The target is the DUF2493 domain-containing protein from Bacteria.

Target sequence: MKLAVIGSKEFQDFRLLAIEIEKENNVTKIISGAALGTDSLARRYAIQNNIPLLEFPPDYAKYGTQAKHVRDNQIVNHCDKVLAFWDGVCEGTKYTMDYAHQQKVPVRIVWVGKPRTGNKM

Starting design, a 72-residue minibinder and the first template: QLVSASIIRRMLYTYRYMLEILGDPASARRFLRAFKEYVRTGEFIMPGPDDDEDYSEDDAADDVAELAALAA

Backbone model:
Amino acid sequence: MKLAVIGSKEFQDFRLLAIEIEKENNVTKIISGAALGTDSLARRYAIQNNIPLLEFPPDYAKYGTQAKHVRDNQIVNHCDKVLAFWDGVCEGTKYTMDYAHQQKVPVRIVWVGKPRTGNKM
Amino acid sequence: QLVSASIIRRMLYTYRYMLEILGDPASARRFLRAFKEYVRTGEFIMPGPDDDEDYSEDDAADDVAELAALAA
Repeated sequence: MKLAVIGSKEFQDFRLLAIEIEKENNVTKIISGAALGTDSLARRYAIQNNIPLLEFPPDYAKYGTQAKHVRDNQIVNHCDKVLAFWDGVCEGTKYTMDYAHQQKVPVRIVWVGKPRTGNKM
Repeated sequence: QLVSASIIRRMLYTYRYMLEILGDPASARRFLRAFKEYVRTGEFIMPGPDDDEDYSEDDAADDVAELAALAA
């Protein structure tokens, strides 16, 4: 099963990402957007676990202001399922989930919008 | 301290997205139960798929109304 891993560029919780990917059955390829945050963590997970990785960077020279949307469409078009680390507000993540739903690709959301529990400083 | 109104609105929006856009009521109900406990205790823990109690659609509607009132 080809798994797209998406989420905000501010998401930094590798342990949570790994736990949630491991809940998915028979992941044979990870698909991501080559950005910071969630995409970087997905790359790290794929390397550590020897899972093939396919990354789609935005092509601004070819698509201009639509480069991120075209890249997100490419992610969805190359996967069997989307795993989204979403805070309820990230518009880029929402766009990709909306497109996946339109394309009949299953979406599972991991909510990451809660305050950090370690805010004792 | 209790969860802020802003966070509650984001969680309600996420619940509605799961239920209405993705059409996944089982996942939406599990999220809503975790969301209610998070507002009550400050700890967000997703229940497992096997942890369904007698949690009806009427229970979910009541919880949404209560949470929306907290976010008003």

Every structure and every verdict on binding below comes from computer prediction; nothing here has been measured at the bench.

## Round 1: I21V, M46F

I21 lies near the end of the binder's helix 1, and M46 is in the loop after helix 2. The pair of changes is predicted to be strongly deleterious, so the template stays as it is. In the template, I21 rests against the target's H101 and its backbone hydrogen-bonds to the same residue, while M46 has no lasting contact. The model gives no reliable placement for the variant, so its new contacts can't be read. Valine is smaller than isoleucine and may fill the space beside H101 less well, but M46F changes too, and the two effects can't be separated.

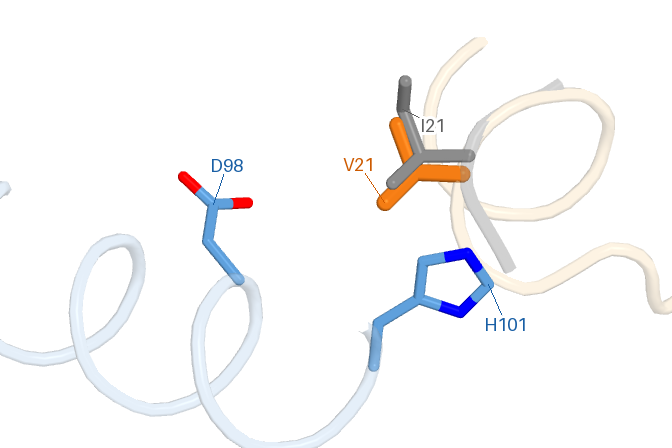
I21V laid onto the earlier design's pose, with the old side chain gray, the new one orange and target residues D98 and H101 blue. Here and below, any dashes link polar atoms that lie close in one sampled model; the discussion ignores those that don't recur across predictions.

## Round 2: Y13W, Y17M, Y38K

Two tyrosines of helix 1 and one of helix 2 change together. The variant underperforms the template in silico by a wide margin and is dropped. Before the change, Y13 sits against W86 of the target and Y38 against K114. Y17 does more: it touches W86, M97 and I109, and its side chain hydrogen-bonds to both the backbone and the side chain of D98. Methionine can't make those side-chain hydrogen bonds, which is a likely part of the loss. The variant's docking is too uncertain to show what each change contributes.

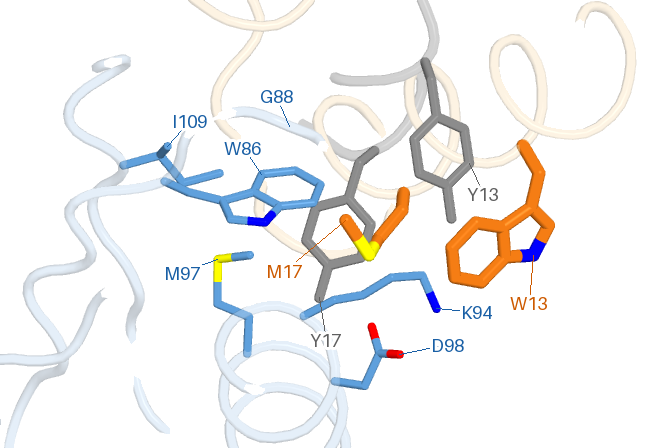
Y17M and Y13W, with target residues W86, G88, K94, M97, D98 and I109.

## Round 3: Y13F, I21Y

Both positions are on helix 1, and both have been changed before, to other residues. This combination is predicted to diminish binding greatly, and the template holds. Y13F removes only a hydroxyl and keeps the ring that could lie against W86, so the known contact doesn't explain a loss there. I21Y is the larger change, putting a bulky polar ring where isoleucine meets H101. Crowding at that spot is a reasonable inference, though no dependable pose is available to confirm it.

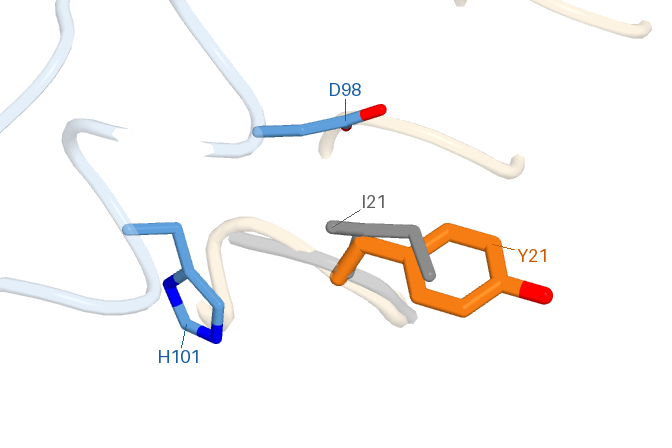
I21Y laid onto the earlier design's pose, with target residues D98 and H101.

## Round 4: Y13W, T14L, I21M

All three changes fall on helix 1. Together they score far below the template, which is kept. T14 touches two target tryptophans, W86 and W111, next to Y13's contact with W86; I21 is further along, at H101. Leucine and tryptophan are both bulkier than the residues they replace, so this stretch may become too crowded against W86. That is only an inference, because the predicted complex is not settled enough to show new contacts, and I21M could also be responsible.

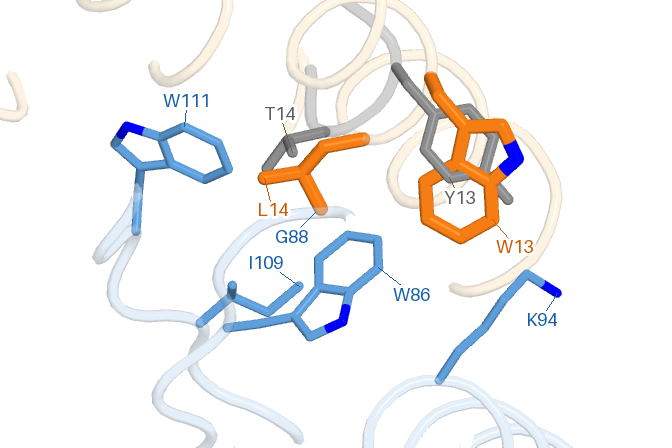
T14L and Y13W, with target residues W86, G88, K94, I109 and W111.

## Round 5: Y38S, F44V

Y38 is on helix 2 and F44 is in the loop that follows. Changing both is predicted to be very harmful, so neither is carried forward. In the template, Y38 lies against K114 and F44 against W111. Serine and valine are both much smaller and neither has an aromatic ring, so the likely cost is lost contact surface at this edge of the target. The model offers no trustworthy arrangement for the variant, and the two losses can't be weighed separately.

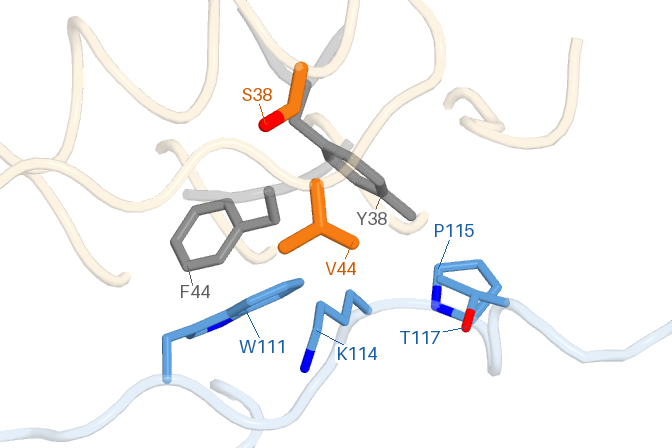
F44V and Y38S laid onto the earlier design's pose, with target residues W111, K114, P115 and T117.

## Round 6: Y13M, F44I

This round pairs a helix 1 change with another aliphatic residue at loop position 44. In silico, the variant falls far short of the template and is set aside. Y13 loses the ring it holds against W86, and F44 loses the one it holds against W111. Isoleucine is greasy, as valine is in round 5, but it can't offer an aromatic face to a tryptophan. That may matter here, although Y13M changes at the same time and the binding mode is left unresolved.

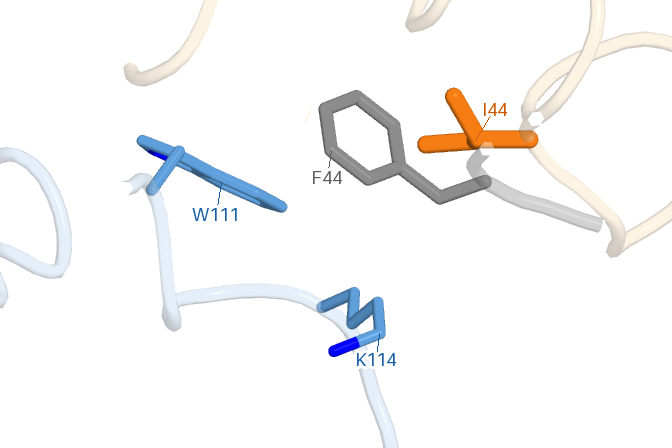
F44I laid onto the earlier design's pose, with target residues W111 and K114.

## Round 7: S27Q, I45E, M46F

S27 is at the start of helix 2; I45 and M46 are neighbors in the loop after it. The trio is predicted to boost binding by a large margin and becomes the new template. None of the three original residues has a lasting contact with the target. Afterwards, the side chain of Q27 hydrogen-bonds to the backbone of V107 and I109 and lies along R108, while F46 covers V110 and W111. E45 still touches nothing steadily. I7, on helix 1, also gains contact with P115. The new polar and greasy contacts plausibly account for the gain, but the round doesn't show how much each change adds.

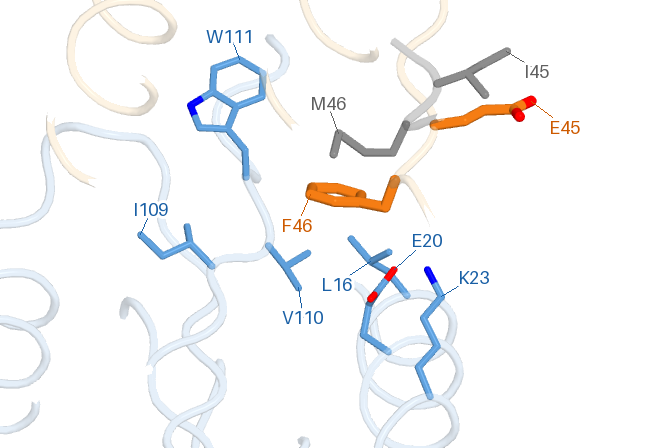
M46F and I45E, with target residues L16, E20, K23, I109, V110 and W111.

## Round 8: R10Q, Q27Y, F46M

R10 is on helix 1; the other two changes replace residues introduced in round 7, with F46M restoring the original methionine. The result is predicted to be strongly deleterious, and the template remains. Q27Y gives up the glutamine side chain that hydrogen-bonds to the backbone of V107 and I109, and F46M gives up the ring over V110 and W111. Losing either could hurt. R10 rests against V89, an uncharged residue, so that contact alone doesn't show why its charge would matter. No firm pose emerges for the variant.

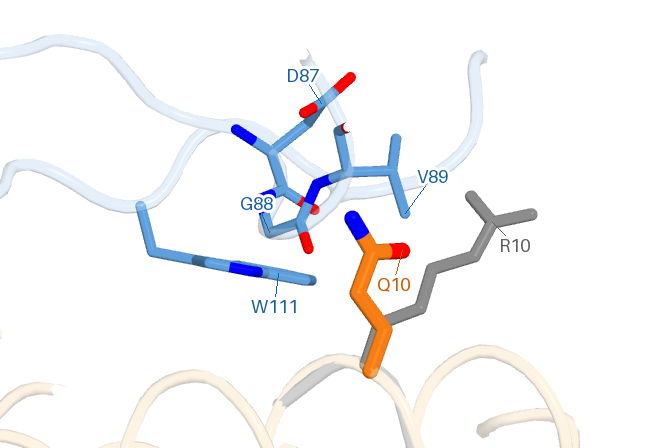
R10Q laid onto the earlier design's pose, with target residues D87, G88, V89 and W111.

## Round 9: I7Q, Y17N, Q27M

Two helix 1 positions change along with the start of helix 2. The variant scores far below the template and goes no further. I7 sits in greasy contact with W111 and P115. Y17 touches W86, K94, M97 and I109 and hydrogen-bonds to D98, and Q27 holds the backbone of V107 and I109. The changes put a polar side chain where a greasy one was and a greasy one where a polar one was, a mismatch that probably contributes. Asparagine at 17 is also shorter and has no ring. Since the model can't place this variant with confidence, the shares stay unknown.

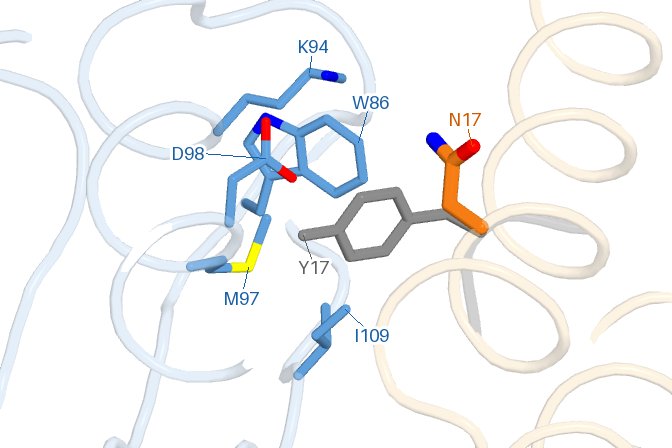
Y17N laid onto the earlier design's pose, with target residues W86, K94, M97, D98 and I109.

## Round 10: M11H, L22Y, D24V

M11 and L22 are on helix 1, and D24 is in the short loop after it. These changes are predicted to diminish binding heavily, leaving the template unchanged. M11 rests on W111; L22 fits among H101, V107 and I109; D24 only grazes V107. Tyrosine is larger and more polar than leucine, so it may sit poorly among those residues. The other two changes could matter as well, and the uncertain prediction doesn't help to choose between them.

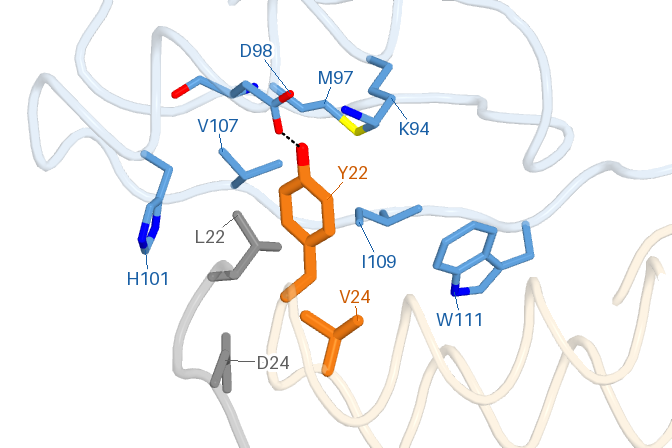
L22Y and D24V, with target residues K94, M97, D98, H101, V107, I109 and W111.

## Round 11: R10F, M11F, Q27R

Two adjacent helix 1 residues become phenylalanine, and Q27 becomes arginine. The combination underperforms in silico by a wide margin, so the template stands. R10 sits against V89, M11 against W111, and Q27 beside R108 while hydrogen-bonding to the neighboring backbone. Q27R places a positive charge next to the target's own arginine, and repulsion there is a fair inference. The phenylalanines may add trouble of their own, but the modelled interface is too unsure to tell.

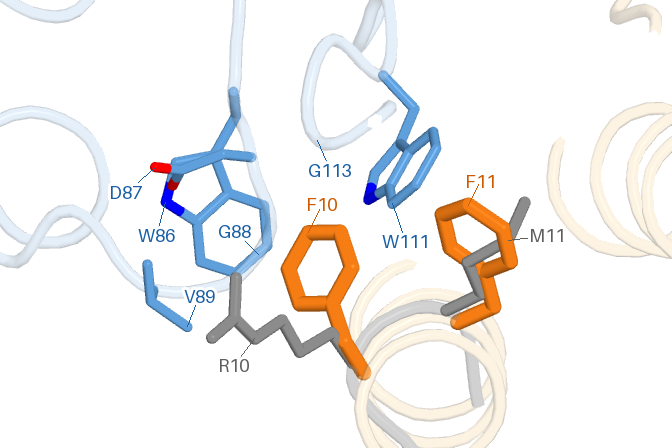
R10F and M11F laid onto the earlier design's pose, with target residues W86, D87, G88, V89, W111 and G113.

## Round 12: L22P, E43K

L22 is near the end of helix 1, and E43 is in the loop after helix 2. The pair is predicted to be severely harmful and is not kept. This time the model does place the variant clearly. P22 keeps its contact with H101 but loses V107 and I109. Next to it, I21 gains contact with V107 but loses its backbone hydrogen bond to H101. Proline disrupts helices, which fits this local rearrangement. K43 also loses E43's slight contact with the positively charged K114, so the proline can't take all the blame.

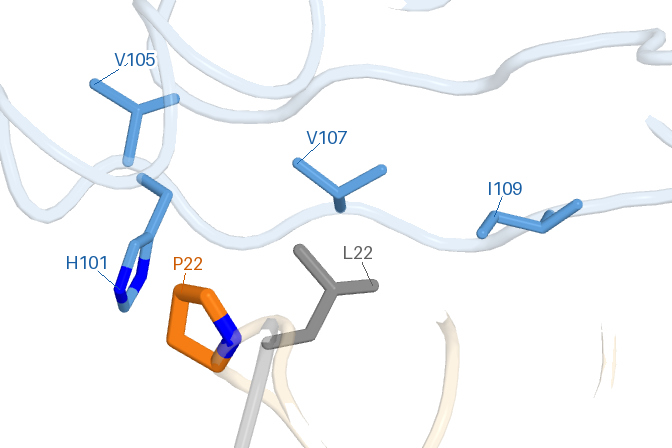
L22P, with target residues H101, V105, V107 and I109.

## Round 13: M11G, G48D

M11 is in the middle of helix 1, and G48 is in the loop after helix 2. The double change outperforms the template in silico by a clear margin and replaces it. M11 has been resting on W111; G11 makes only slight contact there, and D48 has no steady contact. The gains come from elsewhere: F35, on helix 2, now meets W111, and P49 touches K23 and R108. Removing the methionine side chain may make room for F35 at the tryptophan. The separate value of G48D is unknown.

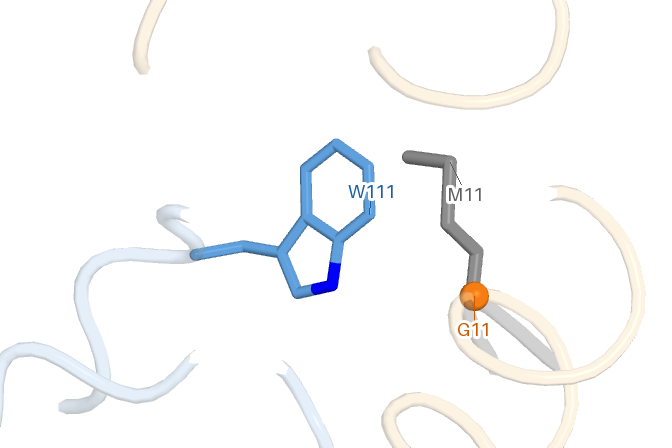
M11G, with target residue W111.

## Round 14: F35R, Y38W

Both changes are on helix 2. The variant is predicted to bind far less well than the template, which is retained. F35 sits against W111, and Y38 touches W111 and K114. Arginine swaps a greasy ring for a charged chain, a likely weakness at the tryptophan. Y38W keeps an aromatic ring, so the known contacts don't explain why it would hurt, if it does. No reliable pose is left to compare.

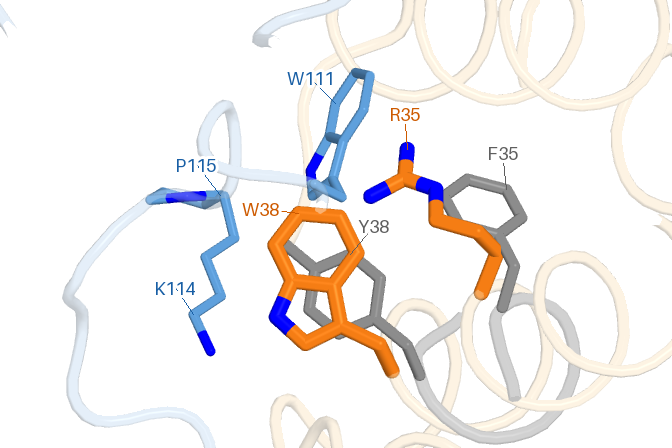
Y38W and F35R, with target residues W111, K114 and P115.

## Round 15: M18L, L22I

These helix 1 changes swap one greasy residue for another. Even so, the pair is predicted to be highly deleterious, and the template is unchanged. The pose is clear: L18 keeps M18's contact with I109, but I22 holds only V107, losing H101 and I109. T14 gains a side-chain hydrogen bond to W111, which evidently doesn't make up for the rest. The poorer fit of the differently branched isoleucine is the likelier problem, though these modest contact changes don't fully explain so large a drop.

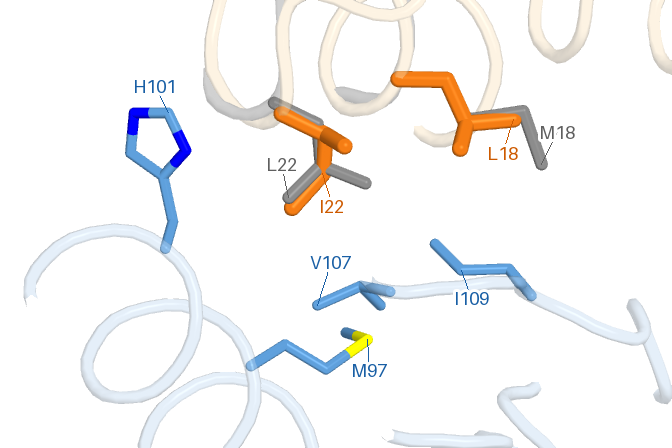
L22I and M18L, with target residues M97, H101, V107 and I109.

## Round 16: R10S, Y17M

Two helix 1 positions change, with methionine at 17 for the second time. The variant scores far below the template and is discarded. R10 contacts V89, and Y17 combines contacts to W86, K94, M97 and I109 with its hydrogen bonds to D98. As in round 2, methionine can't replace those bonds. Serine also shortens position 10 sharply, and the model settles on no dependable pose that would separate the two.

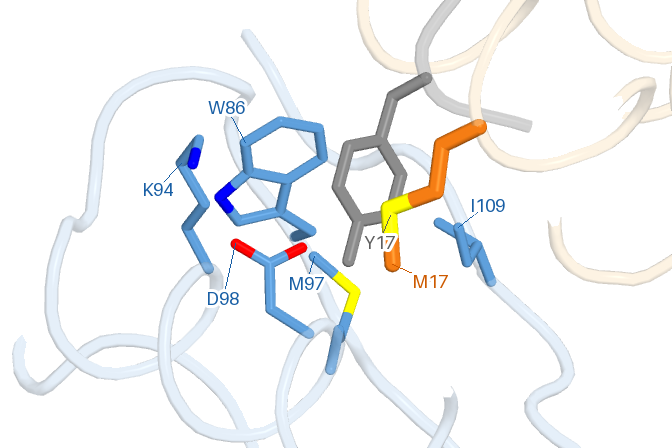
Y17M, with target residues W86, K94, M97, D98 and I109.

## Final design

The best design is the round 13 template, which carries S27Q, I45E, M46F, M11G and G48D. It is predicted to outperform the starting design by a large margin.

Final sequence: QLVSASIIRRGLYTYRYMLEILGDPAQARRFLRAFKEYVRTGEFEFPDPDDDEDYSEDDAADDVAELAALAA

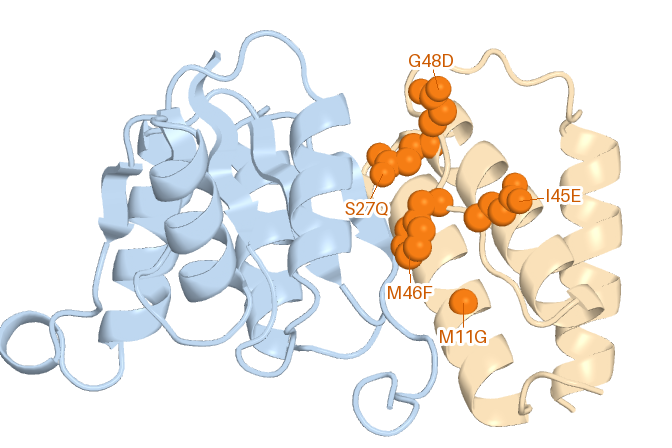
The whole final complex, with the target pale blue, the binder pale orange and the side chains that differ from the start shown as orange spheres.

## What this target wants from a binder

The predictions favor a helix 1 that presents a greasy and aromatic face. Y17 is its center, pairing a ring among W86, M97 and I109 with hydrogen bonds to D98; neither methionine nor asparagine is tolerated in the combinations tried. Y13 and T14 sit at W86, and no replacement at either survives. L22 is best kept as leucine: tyrosine, proline and isoleucine all appear in losing rounds. The same caution applies to I21 and R10, though the contacts explain R10 poorly.

Around W111, the predictions favor aromatic side chains at F31, F35, Y38 and F44, with a small residue at position 11. Position 27 favors glutamine, whose side chain can hydrogen-bond to the strand backbone beside R108; tyrosine, methionine and arginine all fail in company. Phenylalanine at 46 suits the greasy patch at L16 and V110.

What to avoid is extra positive charge near R108 or K114, proline within helix 1, and the loss of rings facing tryptophan. Every round changes at least two residues, so these are leanings about positions, not proven effects of single changes.